# Fitting a minibinder to the epsilon subunit of DNA polymerase III

How do you grip a surface where grease and charge sit side by side? Our target is the epsilon subunit of Corynebacterium DNA polymerase III. Its site mixes nonpolar residues with acidic ones, and much of it is loop, with backbone groups open to hydrogen bonding.

Here is the target: MFFGTRAKRRQLIDGALLAVDVETTGLKPGRDALVAVGWVPVNGEVIDLAGAEYHVLAGAQVGDSATIHGITDDEVAARGEAPEAVWEAFSRAIEGRQLLAHFAQMETGFLGQLSAQVRGKRWALHDSEVIDTMTMERRHMERMGTYPRGEDLRLPRVRQRYGLPRYTNHGALTDAIACAELYLALVSE

And here is our starting binder, 63 residues long: MTKEIILKILVNQYASINGNSEQVKLLVDQLKQVLGKYIFEKFKYSDDEEFLKEVKEYVEEKL

Computed backbone of the complex, before any changes:
């Protein structure tokens, strides 16, 4: 899988991020399907909920994955959007912004797959345009002499360590907001 | 992490909610978790919008 070194650098707006989270049927972009994506703009220290969007992909067969992300086949049928429409919305939302995500290879992988499906060319970002809160926390823990395992780096666990409150519902939009909140807490250190 | 920093991160979301009732409820629930029951008597309010306004003013005065 190729990205980073082949991506052109974009013109970025200072302090502008897009926090993104995906729900998928599994972990592999070439094998598994994107089910939903949520995002929220971050401008400096402000999470802009007016720009929050949540999109479900038409035609996703969620099957057993619904037990993980809560998106049912009925919801897909009722709310599903064409891949082209979702890609266009994401394309507008990410313009001028760095990507912010927790374990960002999921987001870049599945959105790259969506781009390839829609326009025949895989979307990718230069490494400098990606902020990964999992990587940020791993580095912080290592600086403090702790070598975390994967469980220690999951978004709810990291949030708990910083005193951030718990979300009871877990979906792509809620997790994008939770990631943005964690980012702001991490950079406030 | 200090409670004031966390409250600022959360309260700064309020301006962009624009009356979205689900986002208001979510933000109120998050703020109640951070503030805890001990502080609730300081914020005697009839509805969620008044609660958010008062917490925002509190944070702006402290930070």
């Amino acid at each position: 899988m190729f990205f980073g070194t082949r991506a052109k650098r974009r013109q970025l707006i200072d302090g502008a991020l897009l926090a993104v989270d995906v729900e998928t049927t599994g972990l592999k972009p070439g094998r598994d399907a994107l089910v939903a994506v949520g995002w929220v703009p971050v401008n400096g220290e402000v999470i802009d909920l007016a720009g929050a969007e949540y999109h479900v992909l038409a035609g996703a067969q969620v099957g057993d994955s619904a037990t993980i992300h809560g998106i049912t086949d009925d919801e897909v049928a009722a709310r599903g959007e064409a891949p082209e429409a979702v890609w266009e919305a994401f394309s507008r939302a990410i313009e001028g912004r760095q990507l912010l995500a927790h374990f960002a290879q999921m987001e870049t992988g599945f959105l790259g797959q969506l781009s390839a499906q829609v326009r025949g060319k895989r979307w990718a970002l230069h490494d400098s345009e990606v902020i990964d809160t999992m990587t940020m926390e791993r580095r912080h823990m290592e600086r403090m002499g702790t070598y975390p395992r994967g469980e220690d780096l999951r978004l709810p666990r990291v949030r708990q360590r910083y005193g951030l409150p718990r979300y009871t519902n877990h979906g792509a939009l809620t997790d994008a907001i939770a990631c943005a909140e964690l980012y702001l807490a991490l950079v406030s250190e | 992490m200090t409670k004031e920093i966390i409250l600022k991160i959360l309260v700064n979301q309020y301006a962009s909610i624009n009356g979205n009732s689900e986002q208001v409820k979510l933000l109120v629930d998050q703020l109640k978790q951070v503030l805890g029951k001990y502080i609730f008597e300081k914020f005697k309010y009839s509805d969620d919008e008044e609660f958010l306004k008062e917490v925002k003013e509190y944070v702006e005065e402290k930070l």

Every structure here is computed, and each swap's effect is inferred from a model's rating of the interface, with nothing measured. A script picks the swaps and applies them to the current lead, the best design so far.

## The first helix and its neighbours

We begin with I6V, I9M and S16V, which yield a far looser binder in the prediction. The binder's I6 rests on the target's G163 and L164, I9 on E181, L184 and A185, and S16 hydrogen-bonds to the backbone of L49. Valine cannot make that side-chain bond, but with no reliable pose and three swaps at once, the cause stays open.

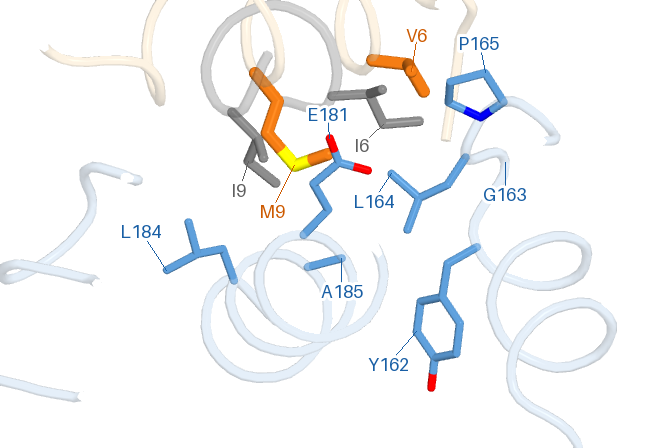
I9M and I6V near the target's G163, L164, E181, L184 and A185, with old side chains gray, new ones orange and target residues blue. Here and below, any dashes link polar atoms that lie close in one sampled model; the text counts only contacts that most of the models share.

Here's the takeaway for I9L, S16D and Q30F: predicted binding deteriorates sharply. The binder's Q30 normally lies against the target's P165 and Y167, and the model cannot place this variant with confidence. Aspartate at 16 would sit beside the target's D48, a possible repulsion.

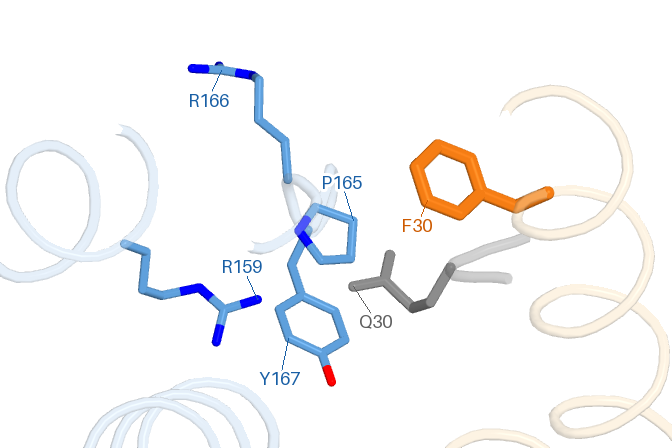
Q30F, laid onto the earlier pose, with the target's P165, R166 and Y167.

The design with I6W, Q13M and L26F is expected to bind far less avidly than the current lead. The binder's Q13 touches the target's I47 and L49 and hydrogen-bonds to E181. Methionine gives up that bond, while the other swaps add bulk against the target's L164 and Y167. No dependable pose emerges to show which matters.

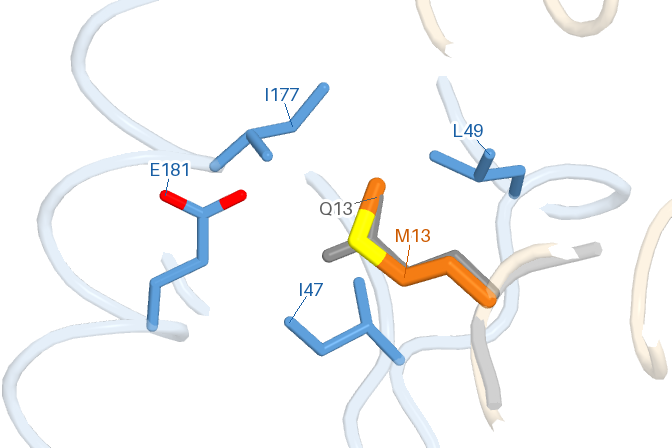
Q13M with the target's I47, L49, I177 and E181.

Together, M1E, I9N and L10R strongly disfavor predicted binding. The original side chains are all nonpolar: M1 meets the target's Y162, A185 and E189, I9 its helix around L184, and L10 its P165 and E181. The pose becomes uncertain, plausibly because polar groups are costly to bury here.

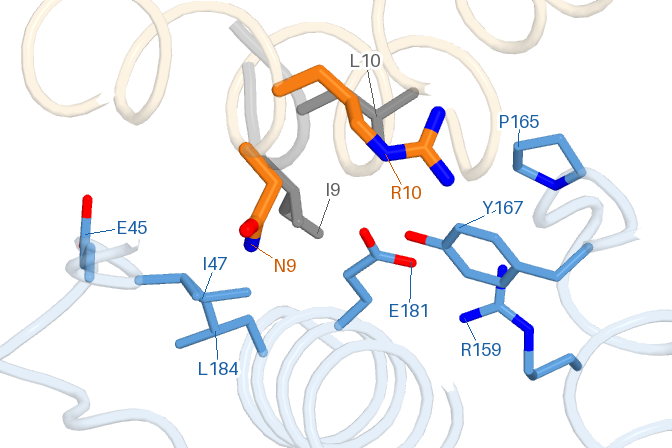
I9N and L10R, laid onto the earlier pose, near the target's P165, E181 and L184.

## The second helix and the target's loops

Relative to the current lead, Q33L seems to leave predicted complex formation about the same. Glutamine touches the target's P165 and hydrogen-bonds to the R166 backbone; leucine keeps only the P165 contact. That bond looks dispensable, at least with leucine in its place. We keep Q33.

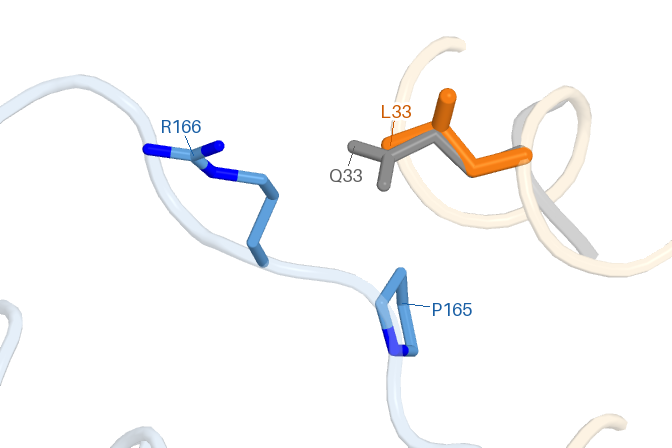
Q33L beside the target's P165 and R166.

The design with S16Q, Q30F and V34A falls far short of the current lead in the model. It lengthens the binder's serine beside the target's L49 and reshapes two side chains resting on P165. Either region could be responsible, and we get no trustworthy pose to inspect.

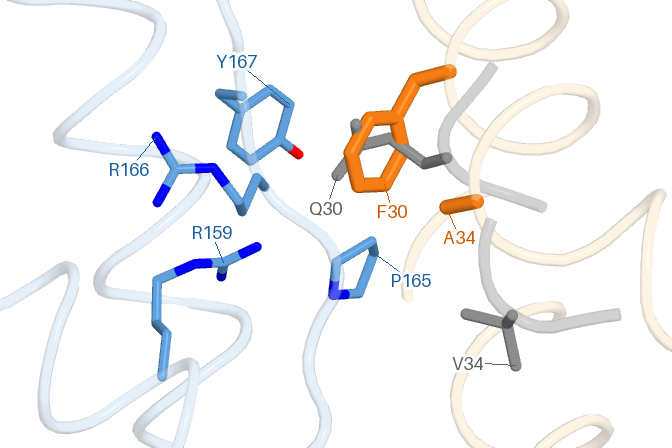
Q30F and V34A, laid onto the earlier pose, with the target's P165 and Y167.

N12S, N18T and L26A yield a much looser predicted binder. The binder's N12 only grazes the target's E45 and V46, and N18 has no stable contact, whereas L26 leans on the target's Y167. Trimming that leucine is a natural suspect, though the pose is unresolved and the swap is not isolated.

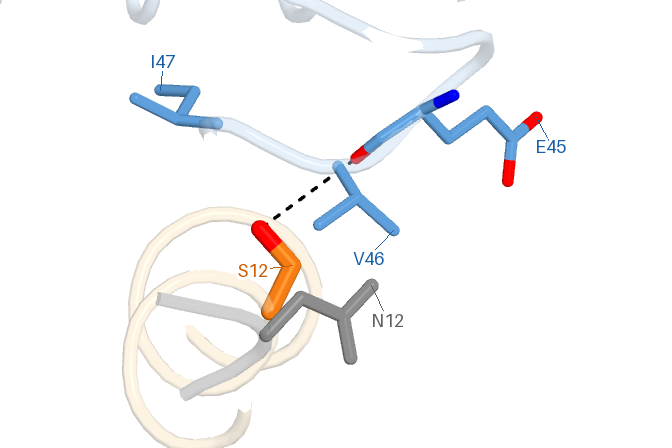
N12S near the target's E45, V46 and I47.

For I9L, Q13F and Q23D, the takeaway is that computed binding deteriorates badly. Phenylalanine cannot keep Q13's hydrogen bond to the target's E181, and aspartate puts a charge where Q23 meets the target's L49. Both are plausible costs, but the model offers no firm placement.

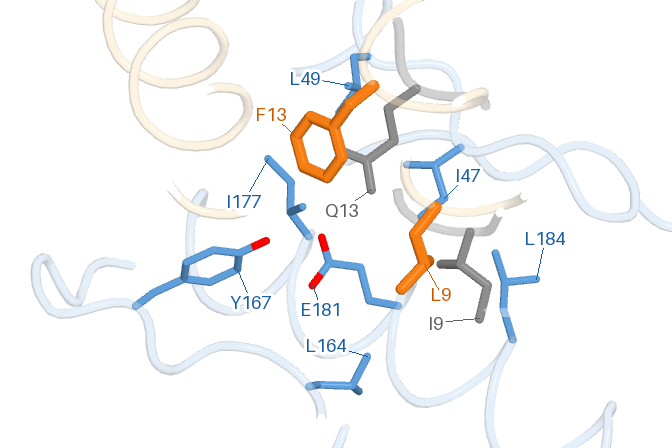
Q13F and I9L among the target's I47, L49, E181 and L184.

With N12R, Q23F and Q30E, the design is predicted to bind much less avidly. The original residues contact the target near E45, at L49, and at P165 and Y167, respectively. We add two charges and a ring at once, and without a credible pose we cannot separate their effects.

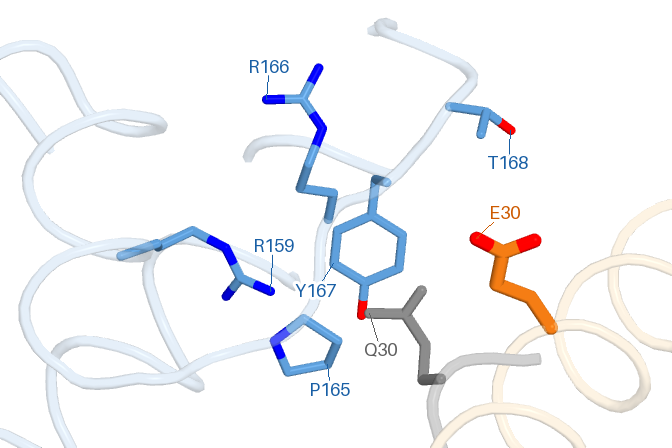
Q30E, laid onto the earlier pose, with the target's P165, R166 and Y167.

L26Y on its own disfavors binding in the prediction. Both leucine and tyrosine lie against the target's Y167, so the contacts don't explain the drop. Perhaps the larger ring fits less comfortably. Our starting design remains the current lead.

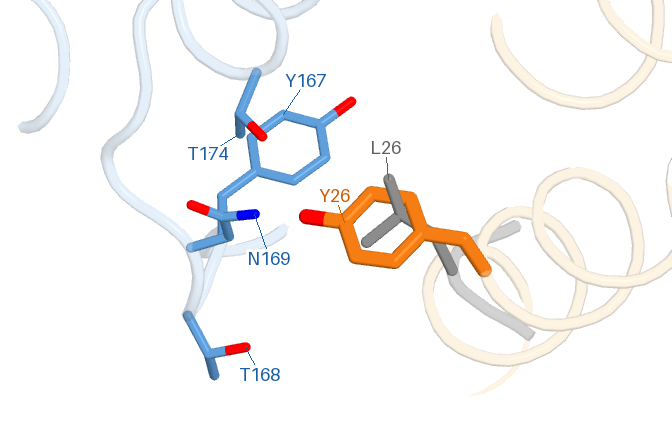
L26Y with the target's Y167, T168, N169 and T174.

## The third helix and the backbone contacts

Relative to the current lead, F40Y seems to favor complex formation in the model. Position 40 is in the binder's third helix, and neither ring keeps steady contact with the target. The effect may run through the binder's own fold, but the contacts cannot tell us. We carry F40Y forward.

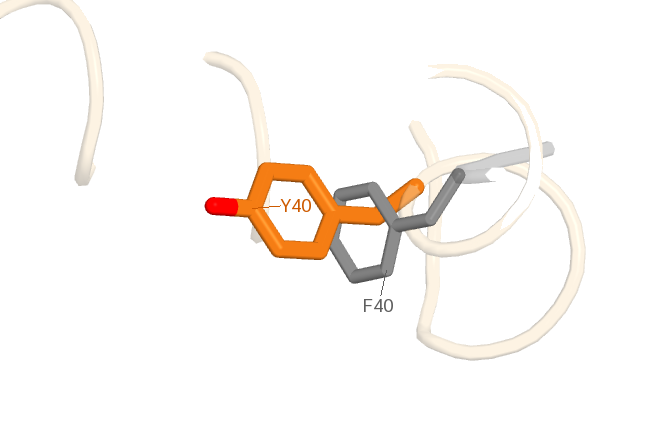
F40Y, with no target residue close enough to draw.

The design with S16D, S21A and Q33N is predicted to underperform the current lead by a wide margin. In that lead, S16 hydrogen-bonds to the target's backbone at I47 and L49, Q33 does so at R166, and S21 has no lasting contact. Two hydrogen-bonding positions change together, and the model settles on no pose.

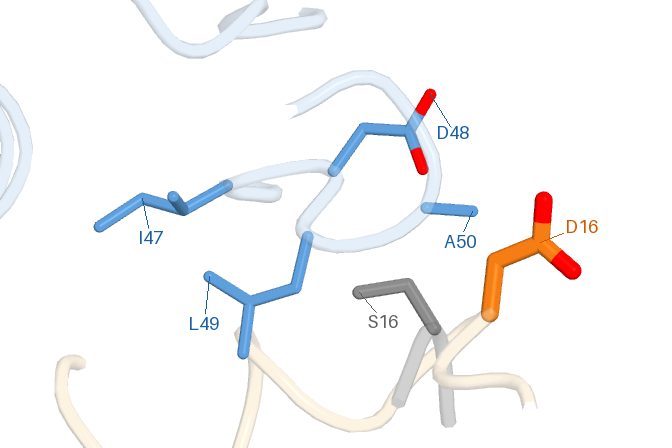
S16D beside the target's I47, D48, L49 and A50.

S16D alone yields a far looser predicted binder, again without a reliable pose. So this swap is enough by itself. Serine's small hydroxyl can donate a hydrogen bond, whereas aspartate's carboxylate cannot and would sit near the target's D48. A snug site that needs a small donor would also fit the earlier valine and glutamine designs, though those carried other swaps.

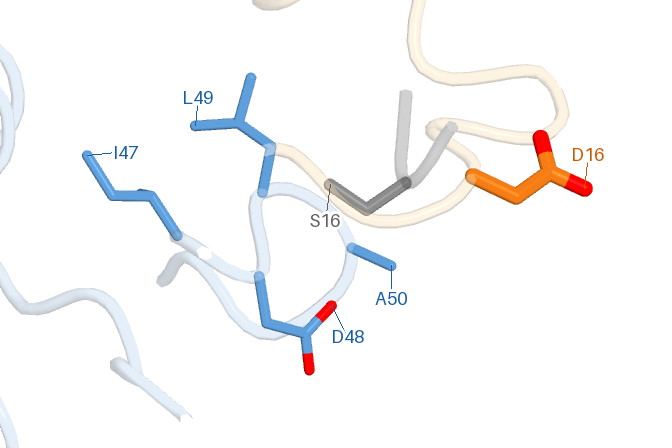
S16D with the target's loop residues I47, D48 and L49, and A50.

Here's the takeaway for Q33E: modelled binding deteriorates severely. Glutamate holds neither the target's P165 nor the R166 backbone, and the whole pose shifts. The binder's S16 loses its packing against the target's L49, and Q30 loses a hydrogen bond it was making to the R166 backbone. Since leucine is tolerated at 33, the likely problem is the charge more than the missing amide.

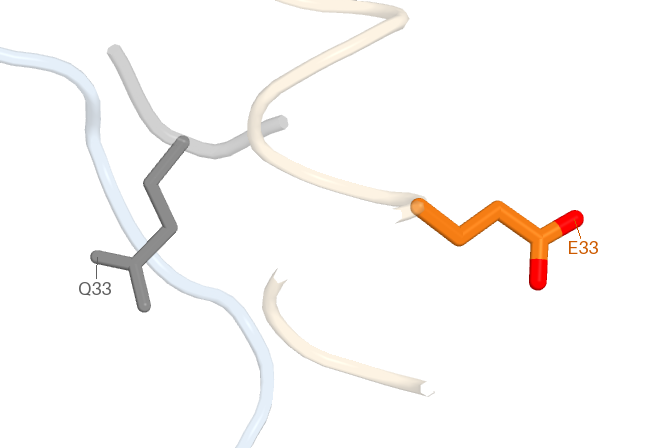
Q33E, with the old binder laid onto the new pose and no target residue close enough to draw.

## The binder's ends and helix faces

The design with T2S, Y14L and K62N is expected to bind more avidly than the current lead. None of these positions touches the target steadily, before or after. Elsewhere, the binder's I5 gains contact with the target's S188, while L10 eases away from P165 and E181. The first helix may be settling differently, though we cannot credit any one swap. All three go forward.

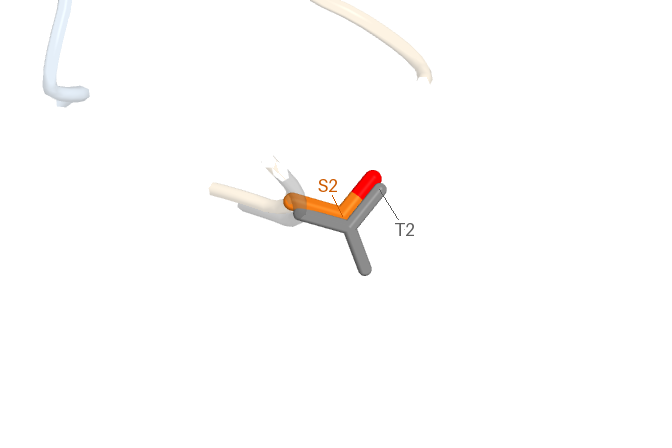
T2S, with no target residue near enough to show.

K8R, I9V and L10V heavily disfavor predicted binding. The binder's K8, which began with a salt bridge to the target's E45, now only brushes it, and L10's contacts are also faint. I9 still sits against the target's E181, L184 and A185, so shortening it is my suspect. The uncertain pose leaves that unproven.

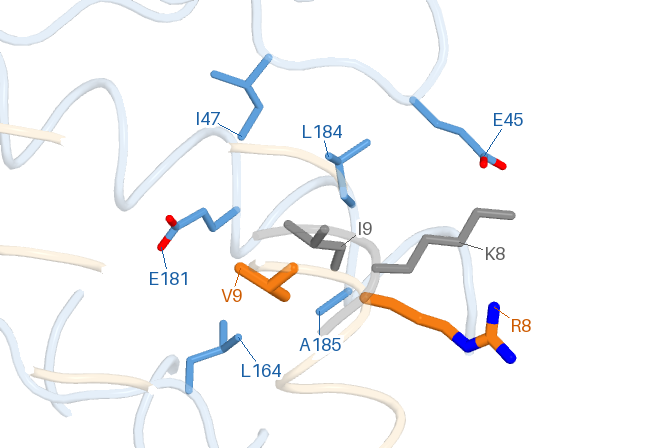
I9V and K8R near the target's E45, E181, L184 and A185.

Relative to the current lead, N12M seems to leave computed complex formation essentially unaffected. Asparagine skims the target's E45, V46 and I47, and methionine skims just E45 and V46. This edge position probably contributes little with either residue, and N12 stays.

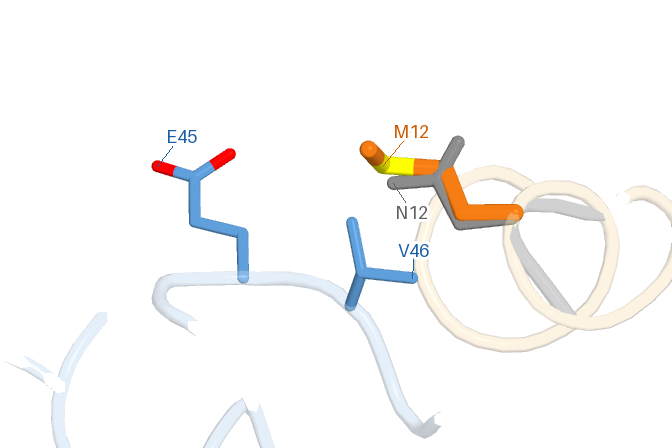
N12M near the target's E45 and V46.

The design with S21P, Q23F and L63I outbinds the current lead in the prediction. Positions 21 and 63 make no steady target contact. Where Q23 meets only the target's L49, phenylalanine reaches L49, A52 and L173. Meanwhile the binder's S16 loses its bond to the target's I47 backbone, and I17 leaves L49. The wider nonpolar contact is an attractive explanation, but Q23F is never tested alone, and it also appeared in the much poorer design with N12R and Q30E. We keep all three swaps.

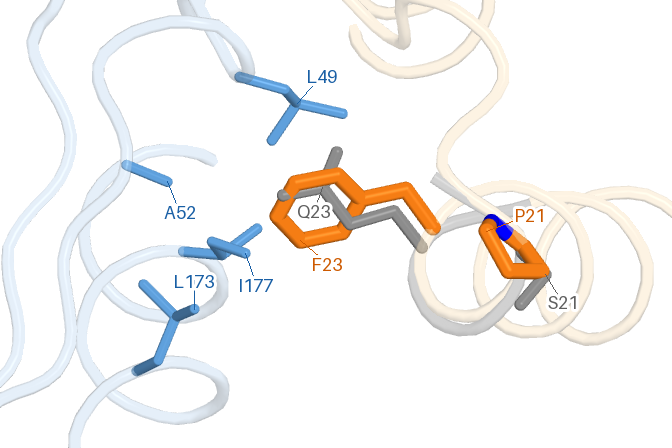
Q23F and S21P, with the target's L49, A52, L173 and I177.

## The whole interface

That gives us the best design overall, predicted to bind far better than the start, with a confidently modelled interface. It carries T2S, Y14L, S21P, Q23F, F40Y, K62N and L63I.

Here is its sequence: MSKEIILKILVNQLASINGNPEFVKLLVDQLKQVLGKYIYEKFKYSDDEEFLKEVKEYVEENI

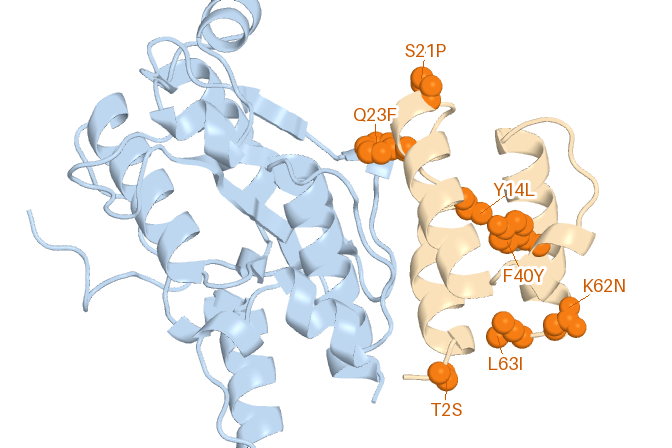
The final complex, with the target pale blue, the binder pale orange and the side chains that differ from the start as orange spheres.

So what does this target want? The predictions favor nonpolar side chains at binder positions 1, 5, 6 and 9, covering the target's Y162 to L164 and its helix from E181 to S188. They favor keeping Q13 for its hydrogen bond to the target's E181, and a small hydroxyl at 16 for the L49 backbone. The evidence for the first helix comes from contacts and grouped swaps, so hold it loosely.

On the second helix, the favored design puts phenylalanine at 23 against the target's L49, A52 and L173, leucine at 26 against Y167, and Q30, Q33 and V34 around P165. Position 33 also accepts leucine, and position 12 accepts methionine. Positions off the interface, such as 40, can matter too. The clearest things to avoid, each predicted from a single swap, are aspartate at 16, glutamate at 33 and, less severely, tyrosine at 26.